# Minibinder variants against an Arenibacter acetyltransferase

The target was an acetyltransferase from Arenibacter.

Target sequence: MTSQNTHIKIAQSQAEFEGILSLQEQNHIENIPILEKEINGFVTLKHDFGVLKKMSSKAPQYIAINGDNVVGYVLTLVRSLKSEFPLLKPMFQEFKDITYKSFALENYSYVISGQVCIDKDSRGLGLLSQMYQQMQVDLSTVYSLCLTEIAVTNKRSLKAHEKIGFRILHTYFDGIQDWHIVVWDWEQNRV

Starting minibinder, 65 residues: SREDQALKKLRTYLKKSGDKDDDGNAIDVDKVELLSAEYEDGYLVVEYRTSKGDEVVVFINFKFK

Folding the sequences together gives this model.
Amino acid sequence: MTSQNTHIKIAQSQAEFEGILSLQEQNHIENIPILEKEINGFVTLKHDFGVLKKMSSKAPQYIAINGDNVVGYVLTLVRSLKSEFPLLKPMFQEFKDITYKSFALENYSYVISGQVCIDKDSRGLGLLSQMYQQMQVDLSTVYSLCLTEIAVTNKRSLKAHEKIGFRILHTYFDGIQDWHIVVWDWEQNRV
Amino acid sequence: SREDQALKKLRTYLKKSGDKDDDGNAIDVDKVELLSAEYEDGYLVVEYRTSKGDEVVVFINFKFK
Repeated sequence: MTSQNTHIKIAQSQAEFEGILSLQEQNHIENIPILEKEINGFVTLKHDFGVLKKMSSKAPQYIAINGDNVVGYVLTLVRSLKSEFPLLKPMFQEFKDITYKSFALENYSYVISGQVCIDKDSRGLGLLSQMYQQMQVDLSTVYSLCLTEIAVTNKRSLKAHEKIGFRILHTYFDGIQDWHIVVWDWEQNRV
Repeated sequence: SREDQALKKLRTYLKKSGDKDDDGNAIDVDKVELLSAEYEDGYLVVEYRTSKGDEVVVFINFKFK
């Protein structure tokens, strides 16, 4: 297979959701060699099929597909589903106390990038940027901000997100590690 | 009318986001009352009242036709 067959779409089929879970499992902290964890990062939050379907019923879940293989994803999370993710509770608590452009962050119509992942062999192809651009096209018609958090030690992810348009809004300690909350402002009326 | 457009957009946002009221309960999207909708800093600033009487401000990315 070649990268020529790789394209971005919204996850729709059961096979595509299973592809997300398979890629997540391959990149989960419990399954990655120690050296790779220090260089390329990893994911700590596991999803299951039911949770992914619930997320999908509220917002599109973006995937990069090469042939029949899911080789990347950006998972979209609406804030009404926060109870499904106890591990994200510190982030949501921090959101309550953040001010953005002189207004409470909670006043903004925001959507969350809940997790991103690119297969090791598909990195460097611009897939993350392509998925985020499609997300912006689809969701900026209603949502004013896209938010996510990035471990302070994950400098590669921070740099990749800054290139896309995210900026550091806030930094906090969750009891275990430091996180940057980053914001991508989708304002349509800047002038 | 601009008020009709703003109310329609607010309801679309509430359905998609699933935002909850102050008590953590689902908002009855069909029963919200639009109180105001004005541009500020490039966002549509919408103030609405829920059927339970909660008054809420939300900043939505929207441009009137």

All structures and binding effects described here were predicted by computation, and none is an experimental measurement.

Mutant 1. The Y43Q replacement was predicted to weaken binding relative to the starting design, which served as the first template. In the binder's second strand, Y43 had rested against target residues K101, Y108, S144 and E187 and formed a hydrogen bond with D185. The mutant could not be placed reliably on the target. Glutamine can still form hydrogen bonds, so the missing aromatic surface may have been the problem.

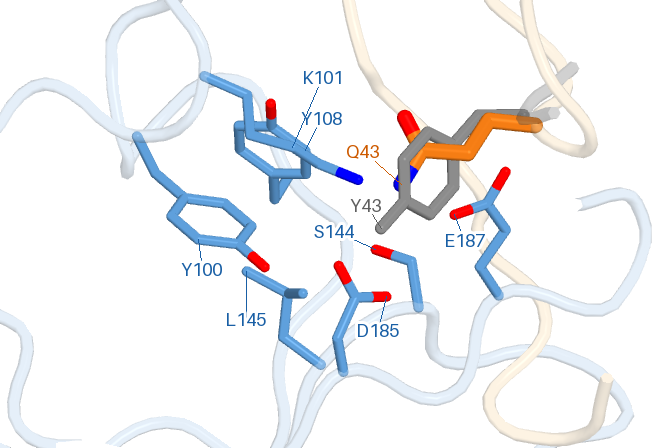
Y43Q laid onto the template's pose near target K101, Y108 and D185, with the old side chain in gray, the new one in orange and target residues in blue. Each close-up shows one of several predicted models, with close polar atoms joined by dashes; the text follows the consensus of the predictions, so the two can differ.

Mutant 2. With Y43A, computed binding went down. Alanine removed both the ring that had lain against target Y108 and the hydroxyl available to D185, and no dependable binding arrangement emerged. Together with the glutamine result, this suggested that the starting pose relied on a large aromatic side chain here.

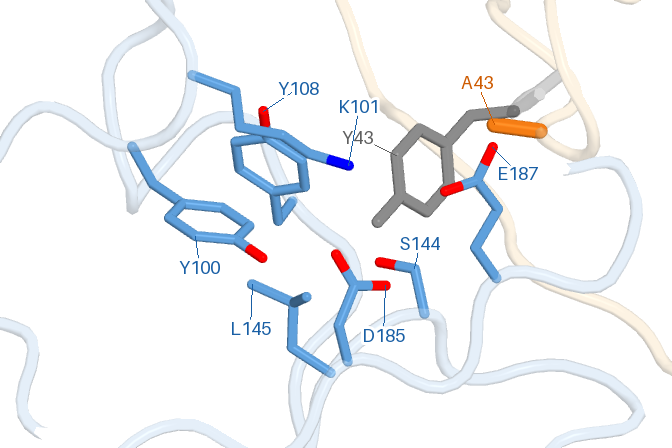
Y43A laid onto the template's pose, with target K101, Y108, S144, D185 and E187.

Mutant 3. F59Y was a poorer predicted binder than the template. F59, in the binder's third strand, had nestled against target F103, N107 and Y108, while its main chain formed hydrogen bonds with N107, S109 and S144. The mutant's position was uncertain. Tyrosine adds only a hydroxyl, which may have lacked room or a polar partner in this largely aromatic patch.

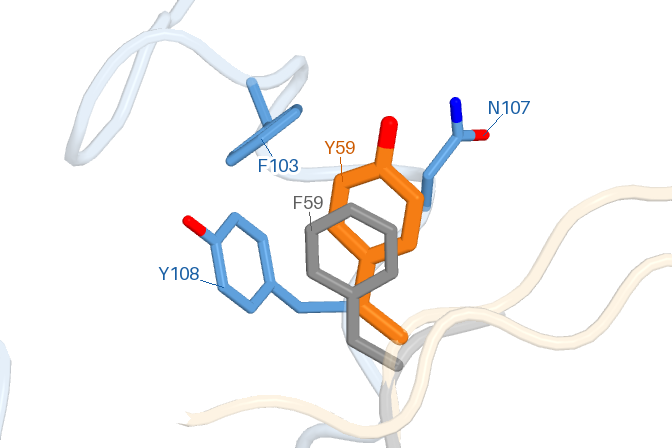
F59Y beside target F103, N107 and Y108.

Mutant 4. N61D was expected to reduce affinity. N61, in the loop after the binder's third strand, had made hydrogen bonds to the target backbone at S140, V142, W186 and Q188 and lain against S144 and E187. The mutant had no well-defined pose. Asparagine's amide can donate hydrogen bonds to backbone carbonyls, whereas charged aspartate cannot and might also have been repelled by E187.

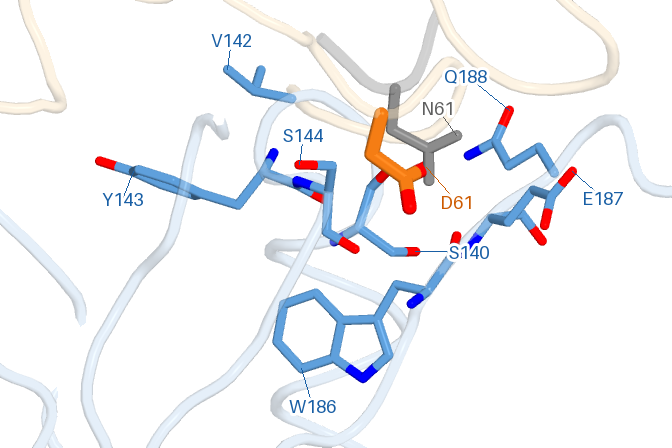
N61D laid onto the template's pose, with target S140, V142, S144 and W186 to Q188.

Mutant 5. V58I was predicted to bind more tightly, and it became the template. In the binder's third strand, valine had touched only target S109, while isoleucine reached Y108 as well. The extra carbon probably improved nonpolar packing while keeping the branched shape that suits a strand. Elsewhere, binder K9 lost contact with target V142, and binder N61 lost its hydrogen bond to the Q188 backbone.

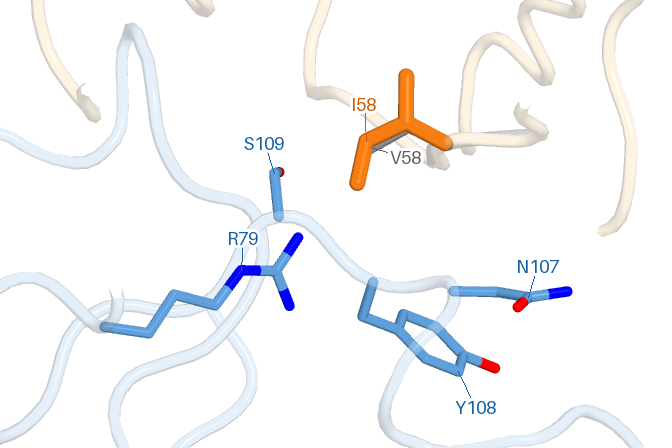
V58I with target R79, N107, Y108 and S109.

Mutant 6. Computed binding went down with D19E, compared with the new template. D19, in the loop after the binder's first helix, had formed a salt bridge with target R79. Glutamate kept the negative charge, yet the mutant did not settle into a trustworthy pose. Charge alone was apparently insufficient, and aspartate's shorter reach may have fitted the loop better.

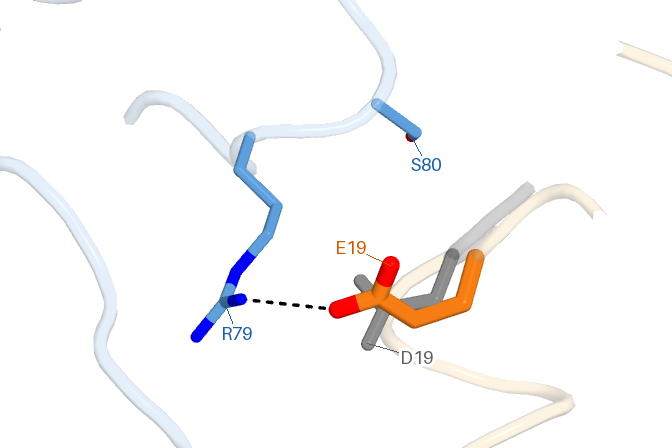
D19E near target R79 and S80.

Mutant 7. N61K was predicted to weaken binding sharply. In this template, binder N61 formed a hydrogen bond to the target's S140 backbone and sat against S144. Lysine can donate hydrogen bonds too, but it is longer and charged, and the resulting complex was poorly defined. With both aspartate and lysine disfavored, the site seemed to prefer a compact, neutral amide.

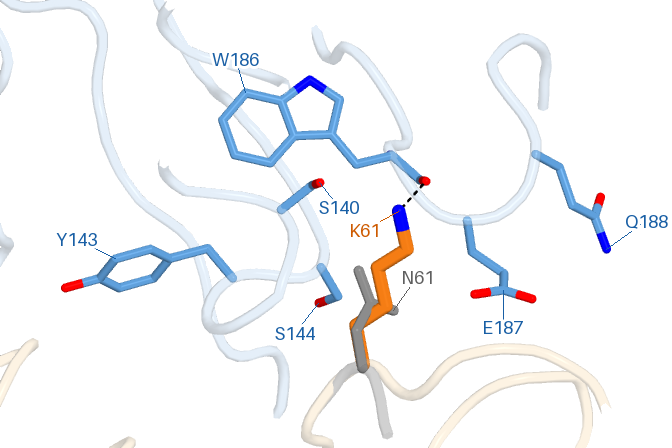
N61K among target S140, Y143, S144, W186, E187 and Q188.

Mutant 8. D19W gave a much poorer predicted binder. It removed the carboxylate that had paired with target R79 and put a bulky ring into the binder's polar loop. No reliable placement was found. Losing the charge while adding so much bulk could explain why tryptophan fared worse than glutamate.

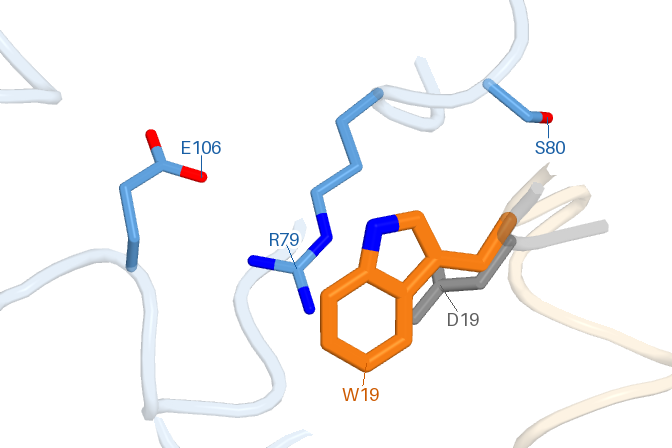
D19W laid onto the template's pose, with target R79, S80 and E106.

Mutant 9. G42H was expected to reduce affinity. G42, in the turn before the binder's second strand, had only grazed target E187, and the mutant's pose was uncertain. So faint a contact did little to explain the result. Glycine can adopt backbone angles that strain other residues, so the cost may have arisen within the binder's own turn.

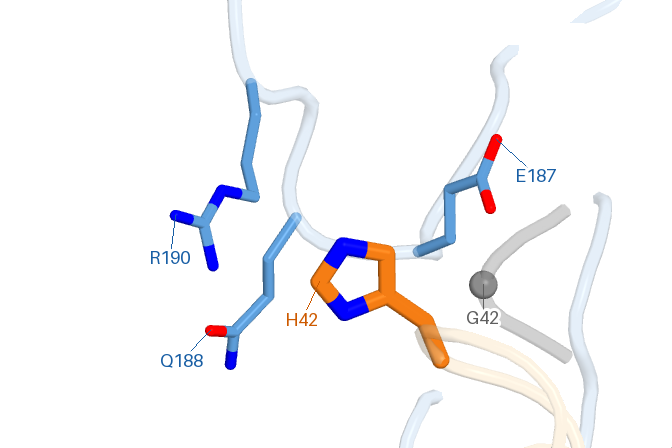
G42H near target E187, Q188 and R190.

Mutant 10. With S17K, computed binding went down steeply. S17, at the end of the binder's first helix, had used its main chain to form a hydrogen bond with target S80. Lysine could in principle keep that bond, but the mutant could not be positioned with any certainty. Its long, positive side chain may have crowded the site or been repelled by nearby target R79.

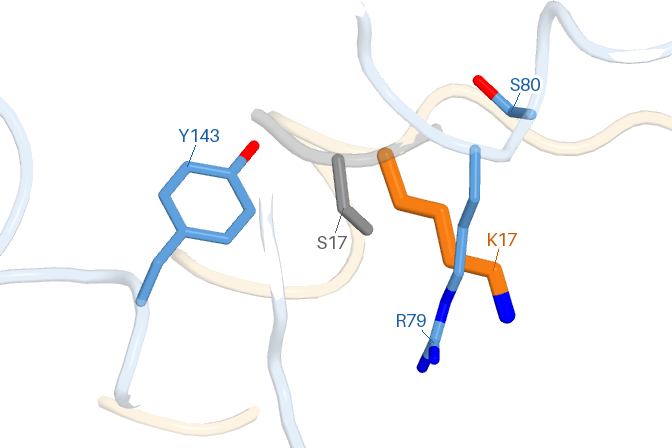
S17K laid onto the template's pose, with target R79, S80 and Y143.

Mutant 11. K9N was predicted to bind more weakly. From the binder's first helix, K9 had extended a hydrogen bond to the backbone of target T141, while the shorter asparagine made no persistent contact with the target. The lost bond was not necessarily the cause, since asparagine also offers little nonpolar surface and tends to destabilize helices.

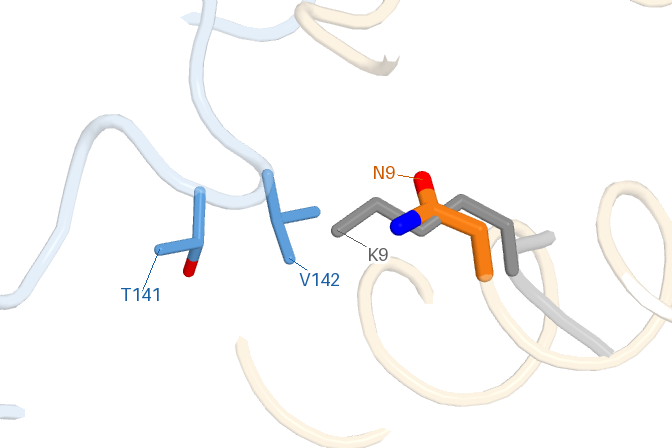
K9N beside target T141 and V142.

Mutant 12. I58Q was expected to reduce affinity greatly. Binder I58 had fitted against target Y108 and S109, and with glutamine there was no convincing pose. Since isoleucine had been favored over valine, and both over this polar amide, the position appeared to need a branched hydrophobic side chain, perhaps to support the strand as well as to pack.

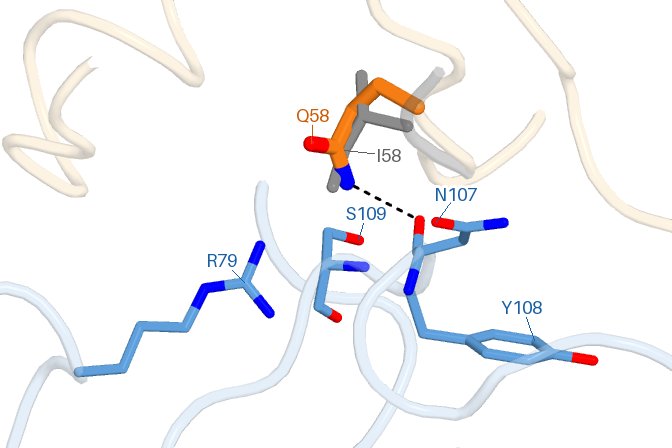
I58Q with target R79, N107, Y108 and S109.

Mutant 13. G42D was a poorer predicted binder. Where glycine had scarcely met target E187, the binder's new aspartate lay against it. That added contact brought like charges together, which may have been unfavorable. Histidine had also fared badly here, so a shared explanation could be that the turn needed glycine's flexibility.

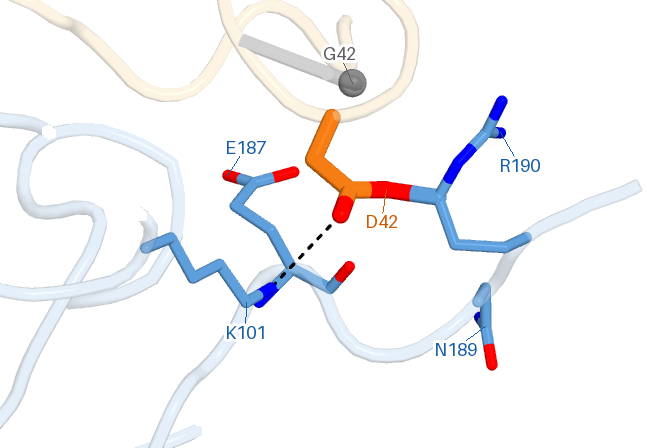
G42D with target K101, E187, N189 and R190.

Mutant 14. S17A was predicted to weaken binding, and its pose was unreliable. The hydrogen bond from binder S17 to target S80 had involved the main chain, which alanine retains, so that contact did not account for the change. As both a smaller and a larger replacement were disfavored, serine's combination of small size and a hydroxyl may have mattered.

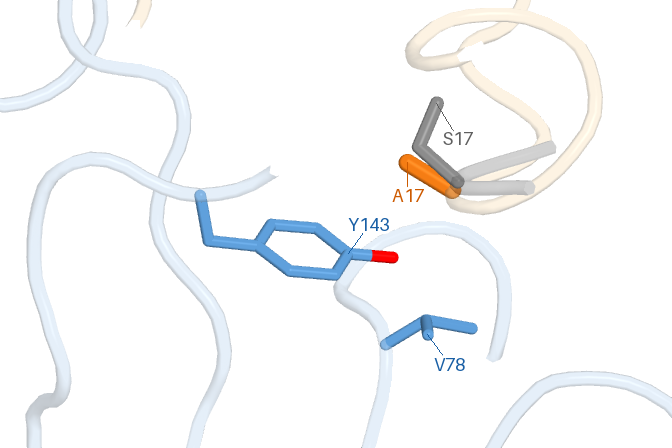
S17A near target V78 and Y143.

Mutant 15. Computed binding went down with K16E. K16, late in the binder's first helix, had leaned on target V142, and the mutant gave no clear binding arrangement. Glutamate has a shorter hydrocarbon stretch to lay against valine. A negative charge near a helix's C-terminal end is also generally unfavorable, and either effect might have contributed.

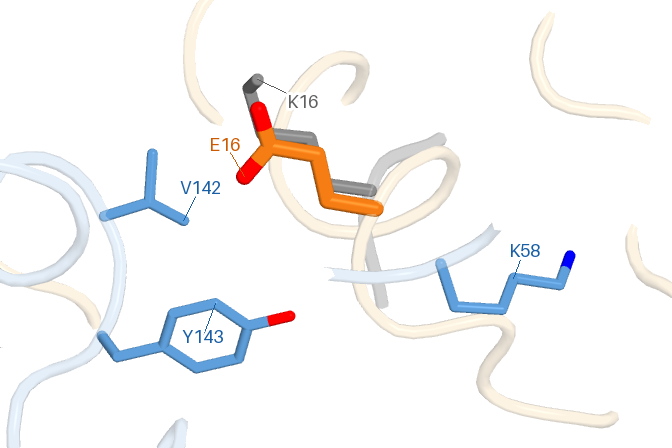
K16E with target K58, V142 and Y143.

Mutant 16. I60K was expected to enhance affinity and was carried forward as the template, which already contained V58I. I60, just past the binder's third strand, had touched target S109. With lysine, the binder shifted on the target. K60 lay along Y108 and S144, formed a main-chain hydrogen bond with S144, and made salt bridges with D185 and E187. These acidic partners probably outweighed the like charge of nearby target K101.

The shift also rearranged more distant contacts. Binder D19 exchanged its salt bridge with target R79 for one with K58 and gained a hydrogen bond to S80. Binder S17 now bonded to S80 backbone to backbone, and binder Y13 lost contact with V142.

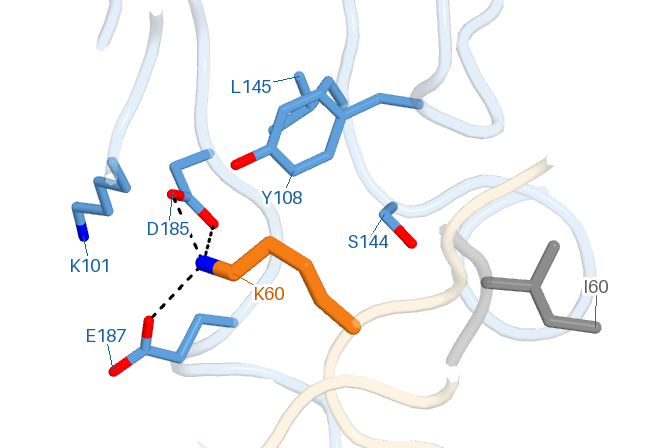
I60K with the old binder laid onto the new pose, showing target K101, Y108, S144, D185 and E187.

Mutant 17. K9L was predicted to strengthen binding substantially and was kept. Leucine gave up lysine's hydrogen bond to the target's T141 backbone and only brushed that residue, so direct contact did not explain the gain. Unlike asparagine, tested on an earlier template, leucine favors helices and may have steadied the binder's first helix.

Elsewhere, binder Y13 regained contact with target V142, and the main chain of binder I58 gained a hydrogen bond to S144. Binder K16 left V142 and formed a main-chain hydrogen bond with S80, while binder S17 lost its backbone pairing with that residue.

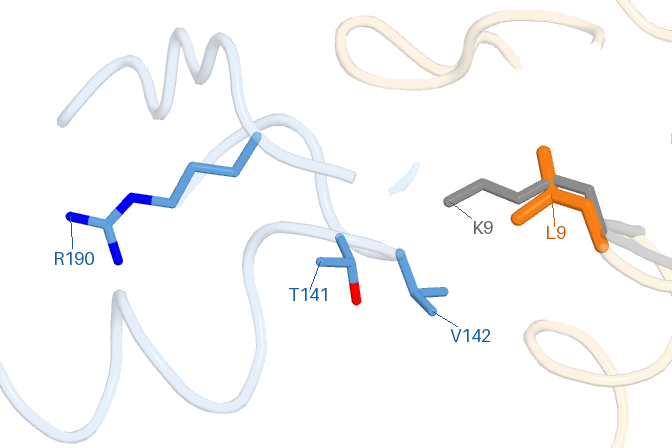
K9L near target T141, V142 and R190.

The best design overall combined K9L, V58I and I60K. It was a far better predicted binder than the starting design, and its interface was modelled with confidence.

Final sequence: SREDQALKLLRTYLKKSGDKDDDGNAIDVDKVELLSAEYEDGYLVVEYRTSKGDEVVIFKNFKFK

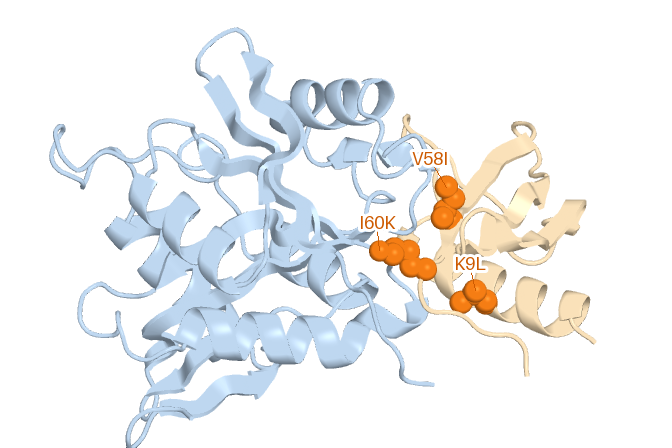
The final complex, with the target in pale blue, the binder in pale orange and side chains that differ from the start as orange spheres.

For this target, the predictions favor a binder strand that pairs with the backbone at N107 and S109 and presents a branched hydrophobic side chain to F103 and Y108. Binder I58 filled that role in the final pose, taking over contacts first made by F59, which now lay against target S109 and V142. Just beyond the strand, they favor lysine at binder position 60 to reach target D185, and a neutral amide at 61 to bond with the backbone of S140, W186 and Q188. Binder Y43, E40 and V45 added packing around target F103.

In the first helix, the modelled interface favors leucine at binder position 9 and an aromatic Y13 against target S109, V142 and Y143, although Y13 was never varied. Binder K16 bonded to target S57 and S80, and the small, polar S17 to Y143. In the following loop, binder D19 and D22 paired with target K58 and K82.

The predictions argue against a polar residue at binder position 58, either charge at 61, loss of the ring at 43, a hydroxyl on F59, asparagine at 9, glutamate at 16, and the replacements tried for S17, D19 and G42. All of these were tested before the binder shifted, and most gave uncertain poses, so they are less secure as guides to the final interface.